# Interface edits in a minibinder against a GFA family protein

The target was a GFA family protein from Pseudomonadota.

Target sequence: MSYLQEGGCFCRNVRYKIKGEPVLQLFCFCSDCRMITGSDAWPGFMVRSSDFLCSLGIPKIYKKVSSEGRTVKQHFCKNCGSNLWGETEFGLISVGAGTLDNPDIFNPSNKVFTSGVPHWARVPENLESL

Starting binder sequence: GNKMKKIIGLKLTNGGTLEIFTENDELYLKVNGKIIKSPLTPDEMIEELKKTLIEKDIKKLLILQIQNIHKASKKARKKEIYVMKAIVELR

The two are predicted to dock like this:
């Protein structure tokens, strides 16, 4: 039992632990991510569900369904509103990197859905789109 | 029945190609232009992908899955999800 990273919401009512290395680290600029965050992108620190544990509290869940029928269960704190992680249907948990206790571990290598961003979006030039 | 539809295509790190197709709710795998085995069960697809993909290719496949705008039938999508769950667990 070895958890390498921890994080949680602003009020600390919801906490999580992560073991092992992330599978992917990326920025998602899709309109759903823009709308759910109120920002230009979701900074996804993505781990296998087997490496993720909600260690304290009970987050609220909003189920997003794309036009393609894919679902993401967005977890957020009902008390302070922090968006915490998205749970995909294929066993990948996308943790919002800003909620990590040590946010400097976030080292994204990719960006996705950059073609339709608003003009003010801060799209990193040095990341691969695939 | 349904016509063959490509649901994922990527360039492999070694320069080759990998494509996953669906037809009549079955999954097909094409590597370097050749169908490997036809059709594949989800478990057979997982085993073929383990043999074909290195870690960098797995990451590409996962990113394409996140970006996936191509739609398979409900039955083929369930098989695809089952396959991708297993691929996520590879190290």
């Amino acid at each position: 039992m070895s958890y390498l990273q921890e994080g949680g919401c602003f009020c600390r009512n919801v906490r999580y632990k992560i073991k092992g290395e992330p599978v992917l680290q990326l920025f998602c600029f899709c309109s759903d991510c823009r709308m759910i965050t109120g920002s230009d992108a979701w900074p996804g620190f993505m781990v296998r569900s087997s490496d993720f544990l909600c260690s304290l509290g009970i987050p609220k869940i909003y189920k997003k369904v794309s036009s393609e029928g894919r679902t993401v269960k967005q977890h957020f704190c009902k008390n302070c509103g922090s968006n915490l992680w998205g749970e995909t249907e294929f066993g990948l948990i996308s943790v919002g990197a800003g909620t990590l206790d040590n946010p400097d571990i976030f080292n994204p290598s990719n960006k996705v859905f950059t073609s339709g961003v608003p003009h003010w979006a801060r799209v990193p030039e040095n990341l691969e789109s695939l | 029945g349904n016509k063959m539809k490509k649901i994922i295509g990527l360039k492999l790190t070694n320069g080759g190609t990998l494509e996953i197709f669906t037809e009549n709710d079955e999954l097909y795998l094409k590597v370097n232009g050749k169908i490997i085995k036809s059709p594949l069960t989800p478990d057979e697809m997982i085993e073929e992908l383990k043999k074909t993909l290195i870690e960098k290719d797995i990451k590409k496949l996962l990113i394409l899955q996140i970006q996936n705008i191509h739609k398979a039938s409900k039955k083929a999508r369930k098989k695809e999800i089952y396959v991708m769950k297993a691929i996520v667990e590879l190290r």

All structures and binding effects described here were predicted by computation, not measured.

## Helix 3 and its neighbors on helix 2

The edit I81V shortened a side chain on the binder's helix 3 that lay against target E89. Predicted binding was weaker, and the starting design remained the current lead. Valine only grazed target E89 and F90, while binder E89 and R91 lost their packing against target R48. The extra methyl group of isoleucine may have helped seat this helix.

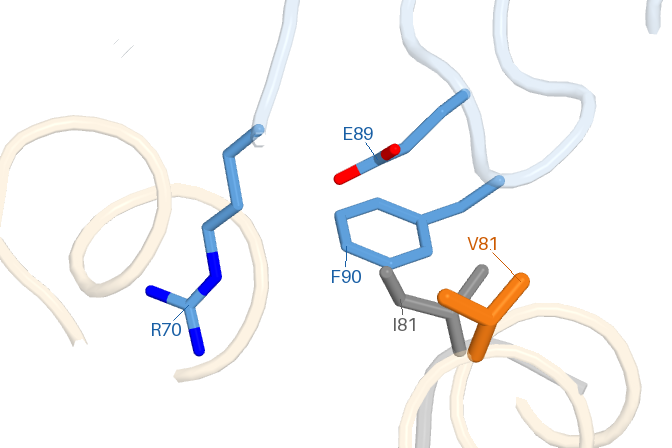
Binder edit I81V beside target R70, E89 and F90, with the old side chain in gray, the new one in orange and target residues in blue. The close-ups each come from a single predicted structure, whose polar contacts are dashed; the text goes by what most predictions agree on, which may be fewer bonds.

Q67S and V88K together replaced a helix 2 glutamine touching target V112 and a helix 3 valine resting on target F90 and L92. The calculation strongly disfavored the pair and yielded no reliable bound arrangement. A charged lysine plausibly suited that nonpolar patch poorly, although the shorter serine could also have contributed.

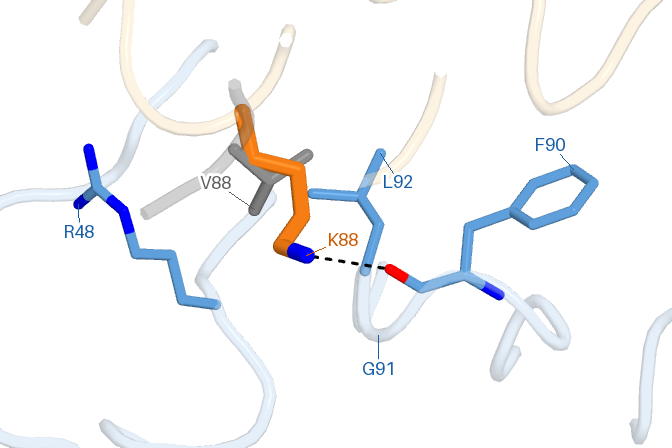
Binder edit V88K with target R48, F90, G91 and L92.

The next variant combined Q65E, at a contact with target F90, and E89W, where the binder's glutamate lay against target R48 and hydrogen-bonded to S50. It was a far poorer predicted binder and could not be placed on the target with confidence. Either an acid beside an aromatic ring or a bulky indole at a polar site could have been responsible.

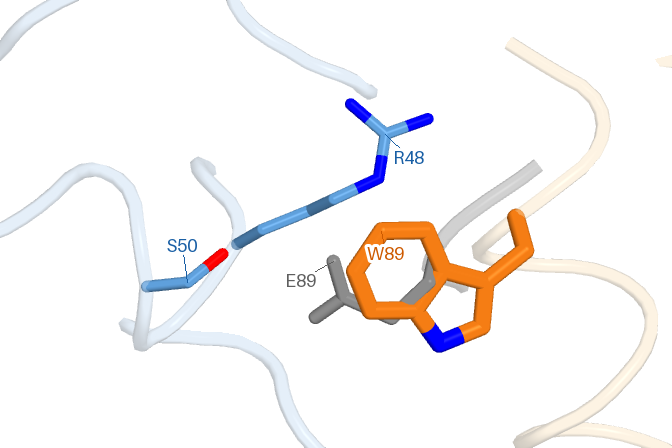
Binder edit E89W with target R48 and S50.

## Helix 2 near target E68 and R70

H70G removed a binder histidine that only brushed target E68. The edit was favored by the calculation, and this variant became the current lead. Glycine made no persistent target contact, so the contacts did not explain the gain. Removing a large, little-used side chain may have let its neighbors settle more closely.

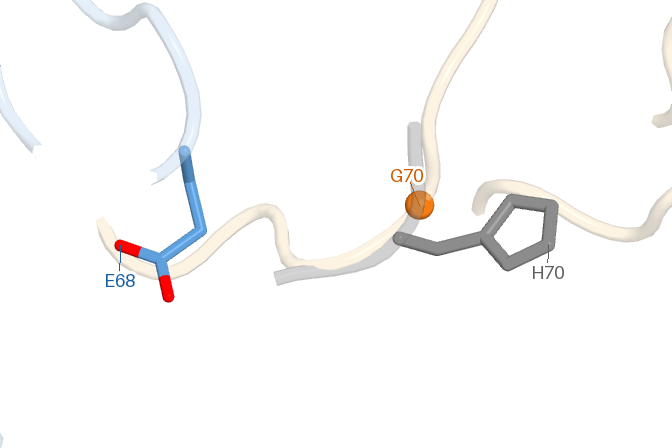
Binder edit H70G with target E68.

N68P altered a helix 2 residue whose backbone hydrogen-bonded to target R70. Predicted binding was much weaker than for the current lead, and no dependable pose emerged. Proline lacks an amide hydrogen and restricts the backbone, so it probably distorted this part of the helix.

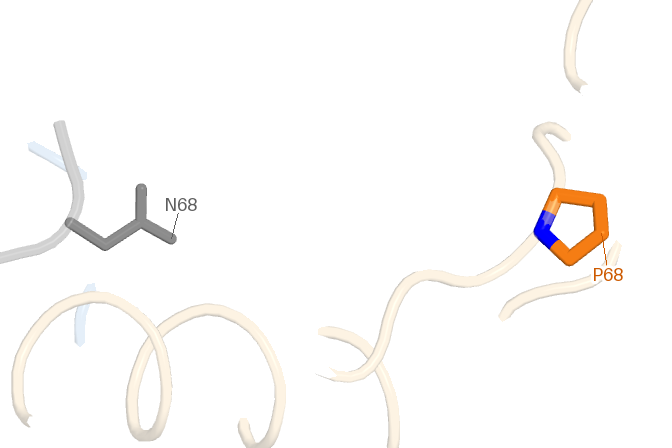
Binder edit N68P, overlaid on the earlier design's pose, with no target residue near enough to draw.

## The faces toward target L130 and R48, and the supporting fold

Q67M was paired with V88Y. In the current lead, binder Q67 touched target V112 and F113 and hydrogen-bonded to the L130 backbone, while binder V88 contacted target R48, F90 and L92. The result was a much poorer predicted binder. Methionine kept the packing without the hydrogen bond, and tyrosine still met target F90 and L92, but the bonds from binder N68 to target R70 and binder E89 to target S50 disappeared. Nonpolar contact apparently did not compensate for the lost polar interactions.

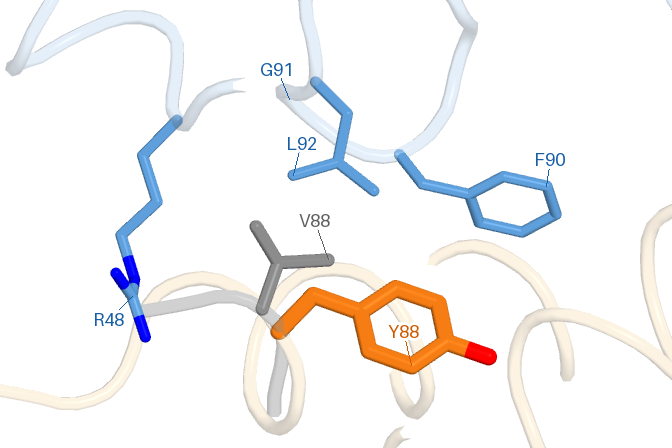
Binder edit V88Y with target R48, F90, G91 and L92.

K60M and E89R changed a lysine lying against target L130 and the glutamate that met target R48 and S50. This variant was heavily disfavored by the calculation. Methionine retained its contact, whereas arginine lost the S50 bond and scarcely reached R48, possibly through charge repulsion. Helix 2 also traded contacts: binder K56 gained a salt bridge to target E128, while binder I66 and Q67 left target M46 and V112.

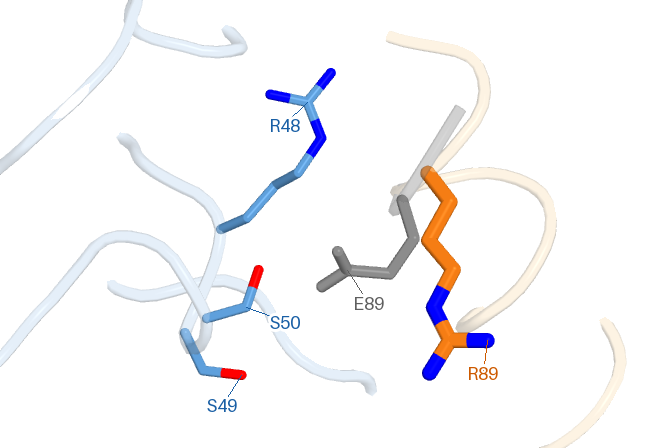
Binder edit E89R with target R48, S49 and S50.

E26K, on the binder's strand 3, and Y82K, on helix 3, replaced residues with no sustained target contact. Predicted binding became far weaker. Neither lysine engaged the target, yet binder Q67, N68 and V88 lost hydrogen bonds to it, even as binder E80 gained a salt bridge to target R70. An indirect effect of the added positive charge, or of altered packing within the binder, was possible.

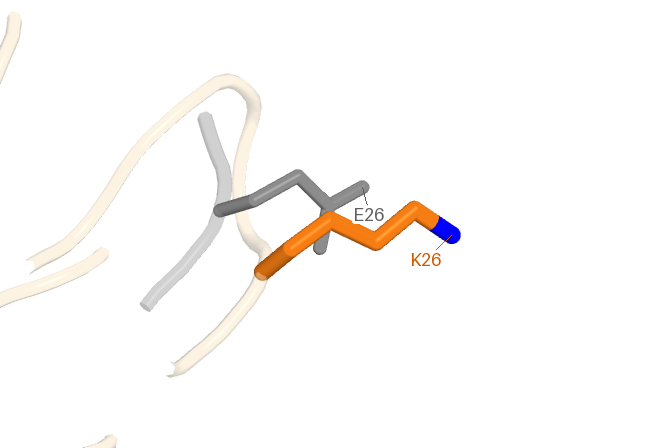
Binder edit E26K, with the old binder overlaid on the new pose and no target residue within drawing range.

## Around target F90

K85V and E89D shortened two helix 3 side chains, the first lying on target F90 and the second meeting target R48 and S50. The calculation strongly disfavored them, and the binding geometry became uncertain. Aspartate preserved the charge but may have lacked the reach of glutamate. Valine, which is less suited to helices than lysine, could equally have been at fault.

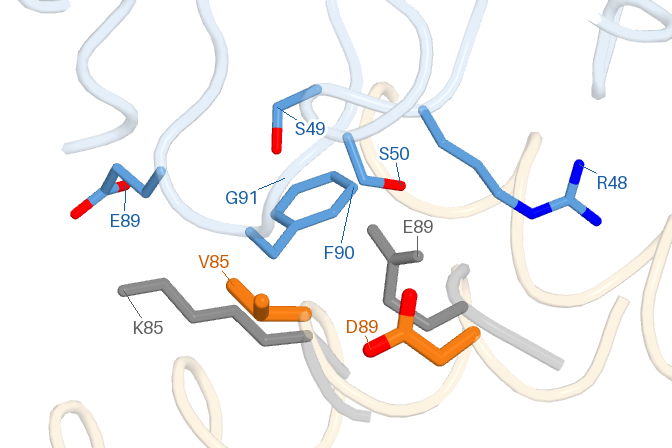
Binder edits E89D and K85V, overlaid on the earlier design's pose, with target R48, S50, E89 and F90 among the residues drawn.

On helix 2, Q65F replaced the glutamine against target F90, and I69Q replaced an isoleucine that lightly touched target E68. Predicted binding was stronger, and both edits joined H70G in the current lead. Binder F65 and now also I66 rested on target F90, and binder Q69 met target R70. Binder M84 and V88 left F90, and binder E89 stopped packing against target R48. Aromatic pairing and a polar neighbor for arginine were both plausible benefits, but their effects were not separated.

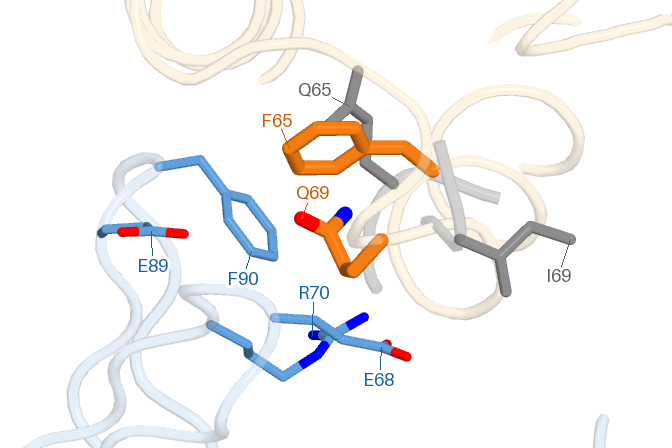
Binder edits Q65F and I69Q with target E68, R70, E89 and F90.

## The target C terminus, the L24 patch and the periphery

Q67L alone replaced the glutamine that touched target V112 and F113 and bonded to the backbone of the C-terminal L130. The variant was a poorer predicted binder. Leucine contacted the same residues but could not form the hydrogen bond, and binder K60 lost touch with target L130. This suggested that the glutamine amide contributed something that packing did not replace.

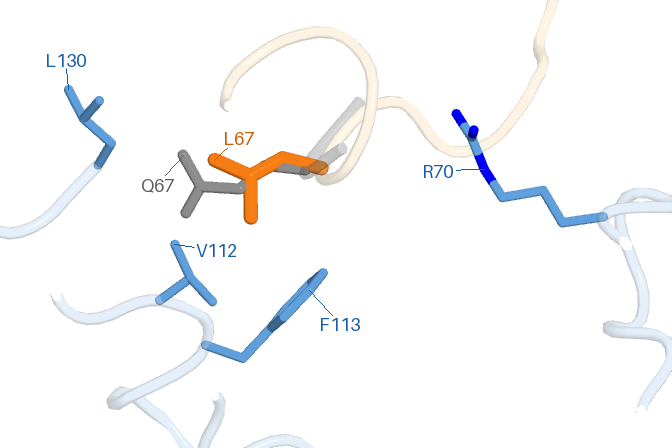
Binder edit Q67L with target R70, V112, F113 and L130.

K59Y and E89H changed a lysine resting on target L24 and the glutamate bonded to target S50. Predicted binding was much weaker. The binder shifted, with tyrosine meeting target V23 and L92 and hydrogen-bonding to R48, while histidine found no lasting partner. Although other contacts formed, binder I63 came away from target L24, N110 and L130. The new interactions were apparently worth less than those they displaced.

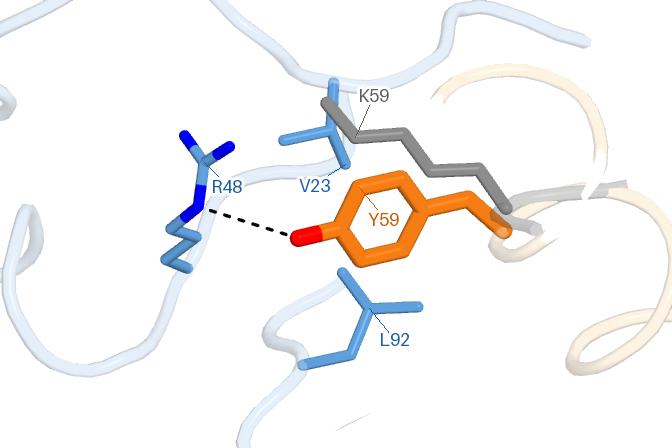
Binder edit K59Y with target V23, R48 and L92, the old binder overlaid on the new pose.

E80L and Y82K altered two helix 3 residues that had no consistent contact with the target. The calculation favored this variant, which became the current lead. Neither new side chain engaged the target, leaving the gain unexplained by contacts, though leucine may have stabilized the helix. Because Y82K had also appeared in a strongly disfavored pair, the outcome seemed to depend on its companion edit or the surrounding sequence.

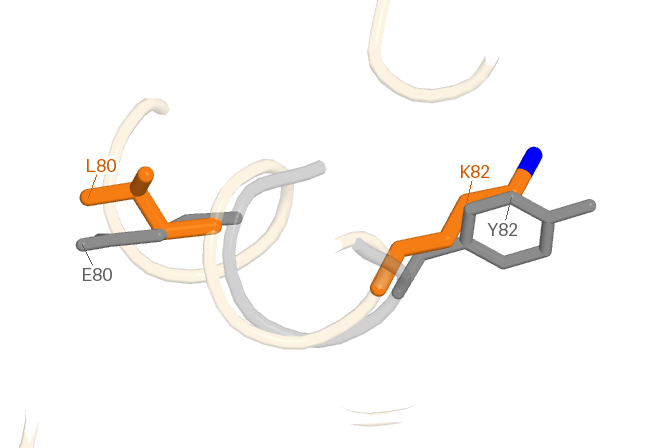
Binder edits E80L and Y82K, with no target residue close enough to show.

I63Q put a polar side chain in place of the helix 2 isoleucine nestled among target L24, N110 and L130. It gave a poorer predicted binder. Glutamine kept those neighbors, reached target V112 and hydrogen-bonded to N110, and binder R77 gained polar contacts with target G69 and E89, but binder K59 left target L24. The cost of taking an amide out of water into a partly nonpolar site may have outweighed the added bonds.

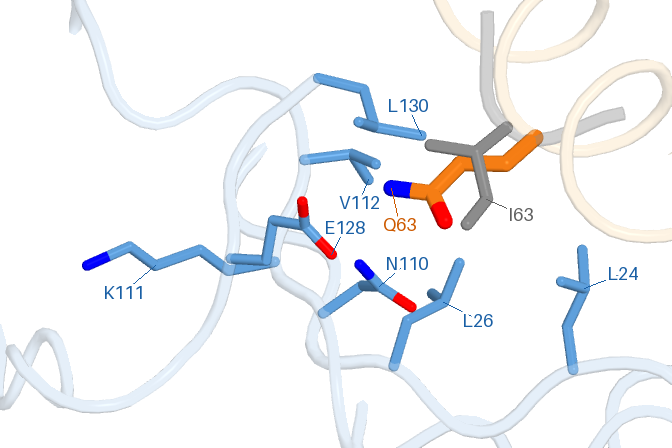
Binder edit I63Q among target residues including L24, N110, V112 and L130.

K59F exchanged the lysine lying along target L24 for an aromatic residue. This edit was disfavored by the calculation. Phenylalanine kept that contact and added target V23, so lost packing was not the explanation. The charge or flexibility of lysine may have suited the site better.

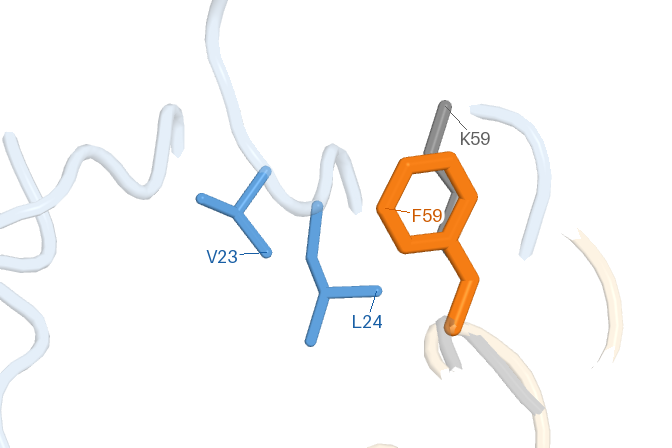
Binder edit K59F with target V23 and L24.

## Contacts with target V112, R70 and L92

Q67A and V88F replaced the glutamine that met target V112 and the L130 backbone, and the valine that sat on target L92 with its backbone bonded to R48. Predicted binding was far weaker. Alanine touched only target F113, and phenylalanine kept the backbone bond but lost L92. Helix 2 gained other contacts, while binder L90 lost its backbone bond to target R48. Both the missing amide and an oversized ring were plausible causes.

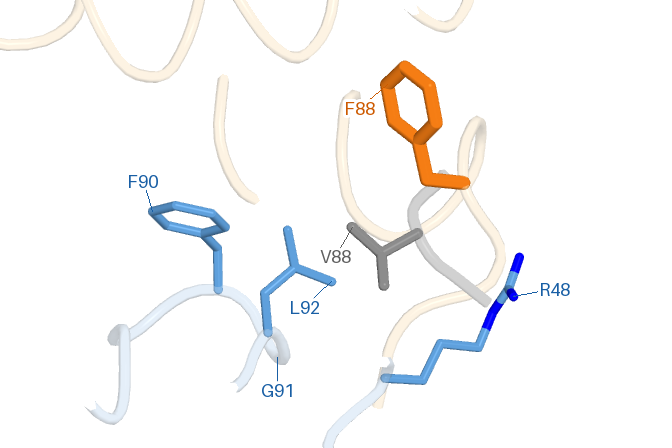
Binder edit V88F with target R48, F90, G91 and L92.

L64M changed a helix 2 leucine touching target L130, and the accompanying Q67Y changed the glutamine spanning target V112 and L130. The calculation disfavored the combination. Methionine stayed on L130, and tyrosine lay against target F113 and L130 without the hydrogen bond or the V112 contact. Binder K60 and I66 also parted from target L130 and M46, perhaps because the larger ring nudged the helix.

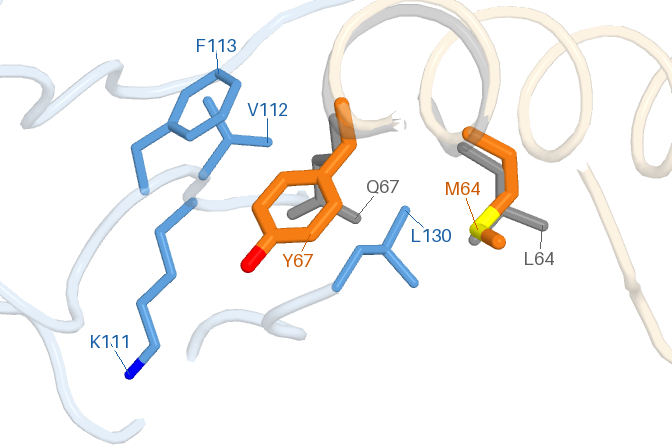
Binder edits Q67Y and L64M with target K111, V112, F113 and L130.

Q69D and V88D introduced acids where glutamine had touched target R70 and valine had met target L92 and R48. This variant was a far poorer predicted binder. The aspartates formed salt bridges with target R70 and R48, respectively, but the L92 contact and the backbone bond from binder L90 to target R48 were lost. The ion pairs probably did not repay the cost of placing a charge beside a nonpolar patch, although neither edit was tested alone.

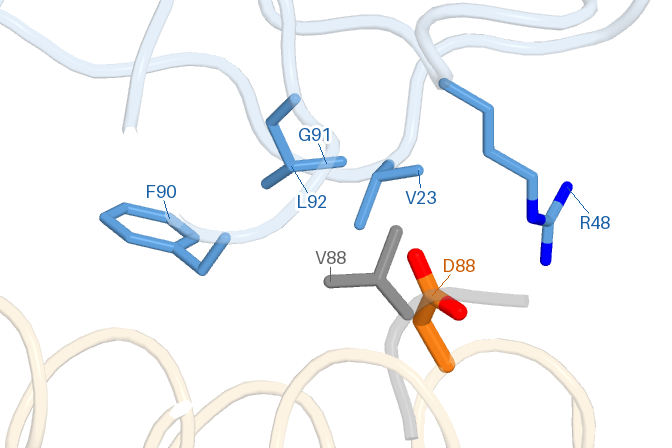
Binder edit V88D with target V23, R48, F90, G91 and L92.

## The whole interface

The best design carried Q65F, I69Q, H70G, E80L and Y82K, and its predicted binding was much stronger than that of the starting design, with a confidently modelled interface.

Final binder sequence: GNKMKKIIGLKLTNGGTLEIFTENDELYLKVNGKIIKSPLTPDEMIEELKKTLIEKDIKKLLILFIQNQGKASKKARKKLIKVMKAIVELR

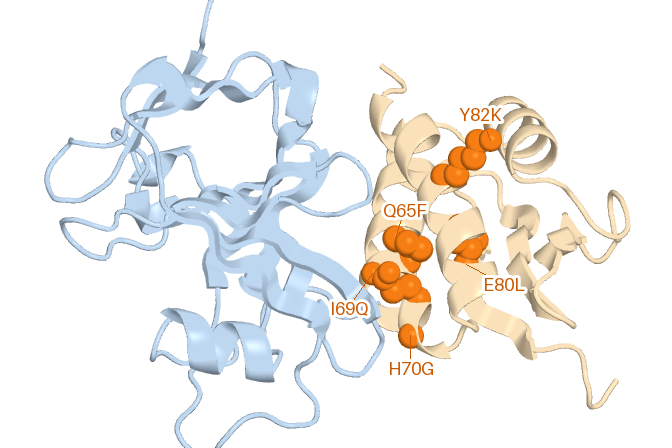
The final complex, with the target in pale blue, the binder in pale orange and side chains that differ from the start as orange spheres.

The predictions favored a binder whose helices 2 and 3 covered the target's nonpolar patches with closely fitting side chains. Binder I63 sat among target L24, N110 and L130, flanked by binder K59, K60 and L64, while binder F65, I66, I81 and K85 surrounded target F90. Single edits supported isoleucine over glutamine at 63, isoleucine over valine at 81, and lysine over phenylalanine at 59. Glycine was preferred to histidine at 70, and an aromatic residue at 65 was favored together with a neutral polar one at 69.

Specific polar contacts accompanied this packing. The calculation preferred glutamine at binder 67, bonded to the target L130 backbone. At the binder's C terminus it favored a compact nonpolar V88 on target L92 and a full-length E89 reaching target S50, though the evidence for both came only from paired edits. In that arrangement the backbones of binder V88 and L90 held target R48, and binder R91 paired with target D51.

The predictions argued against proline at binder 68, bulky or charged residues at 88, and replacing Q67 or E89. New hydrogen bonds and salt bridges did not by themselves strengthen predicted binding, and edits outside the contact surface moved it in both directions.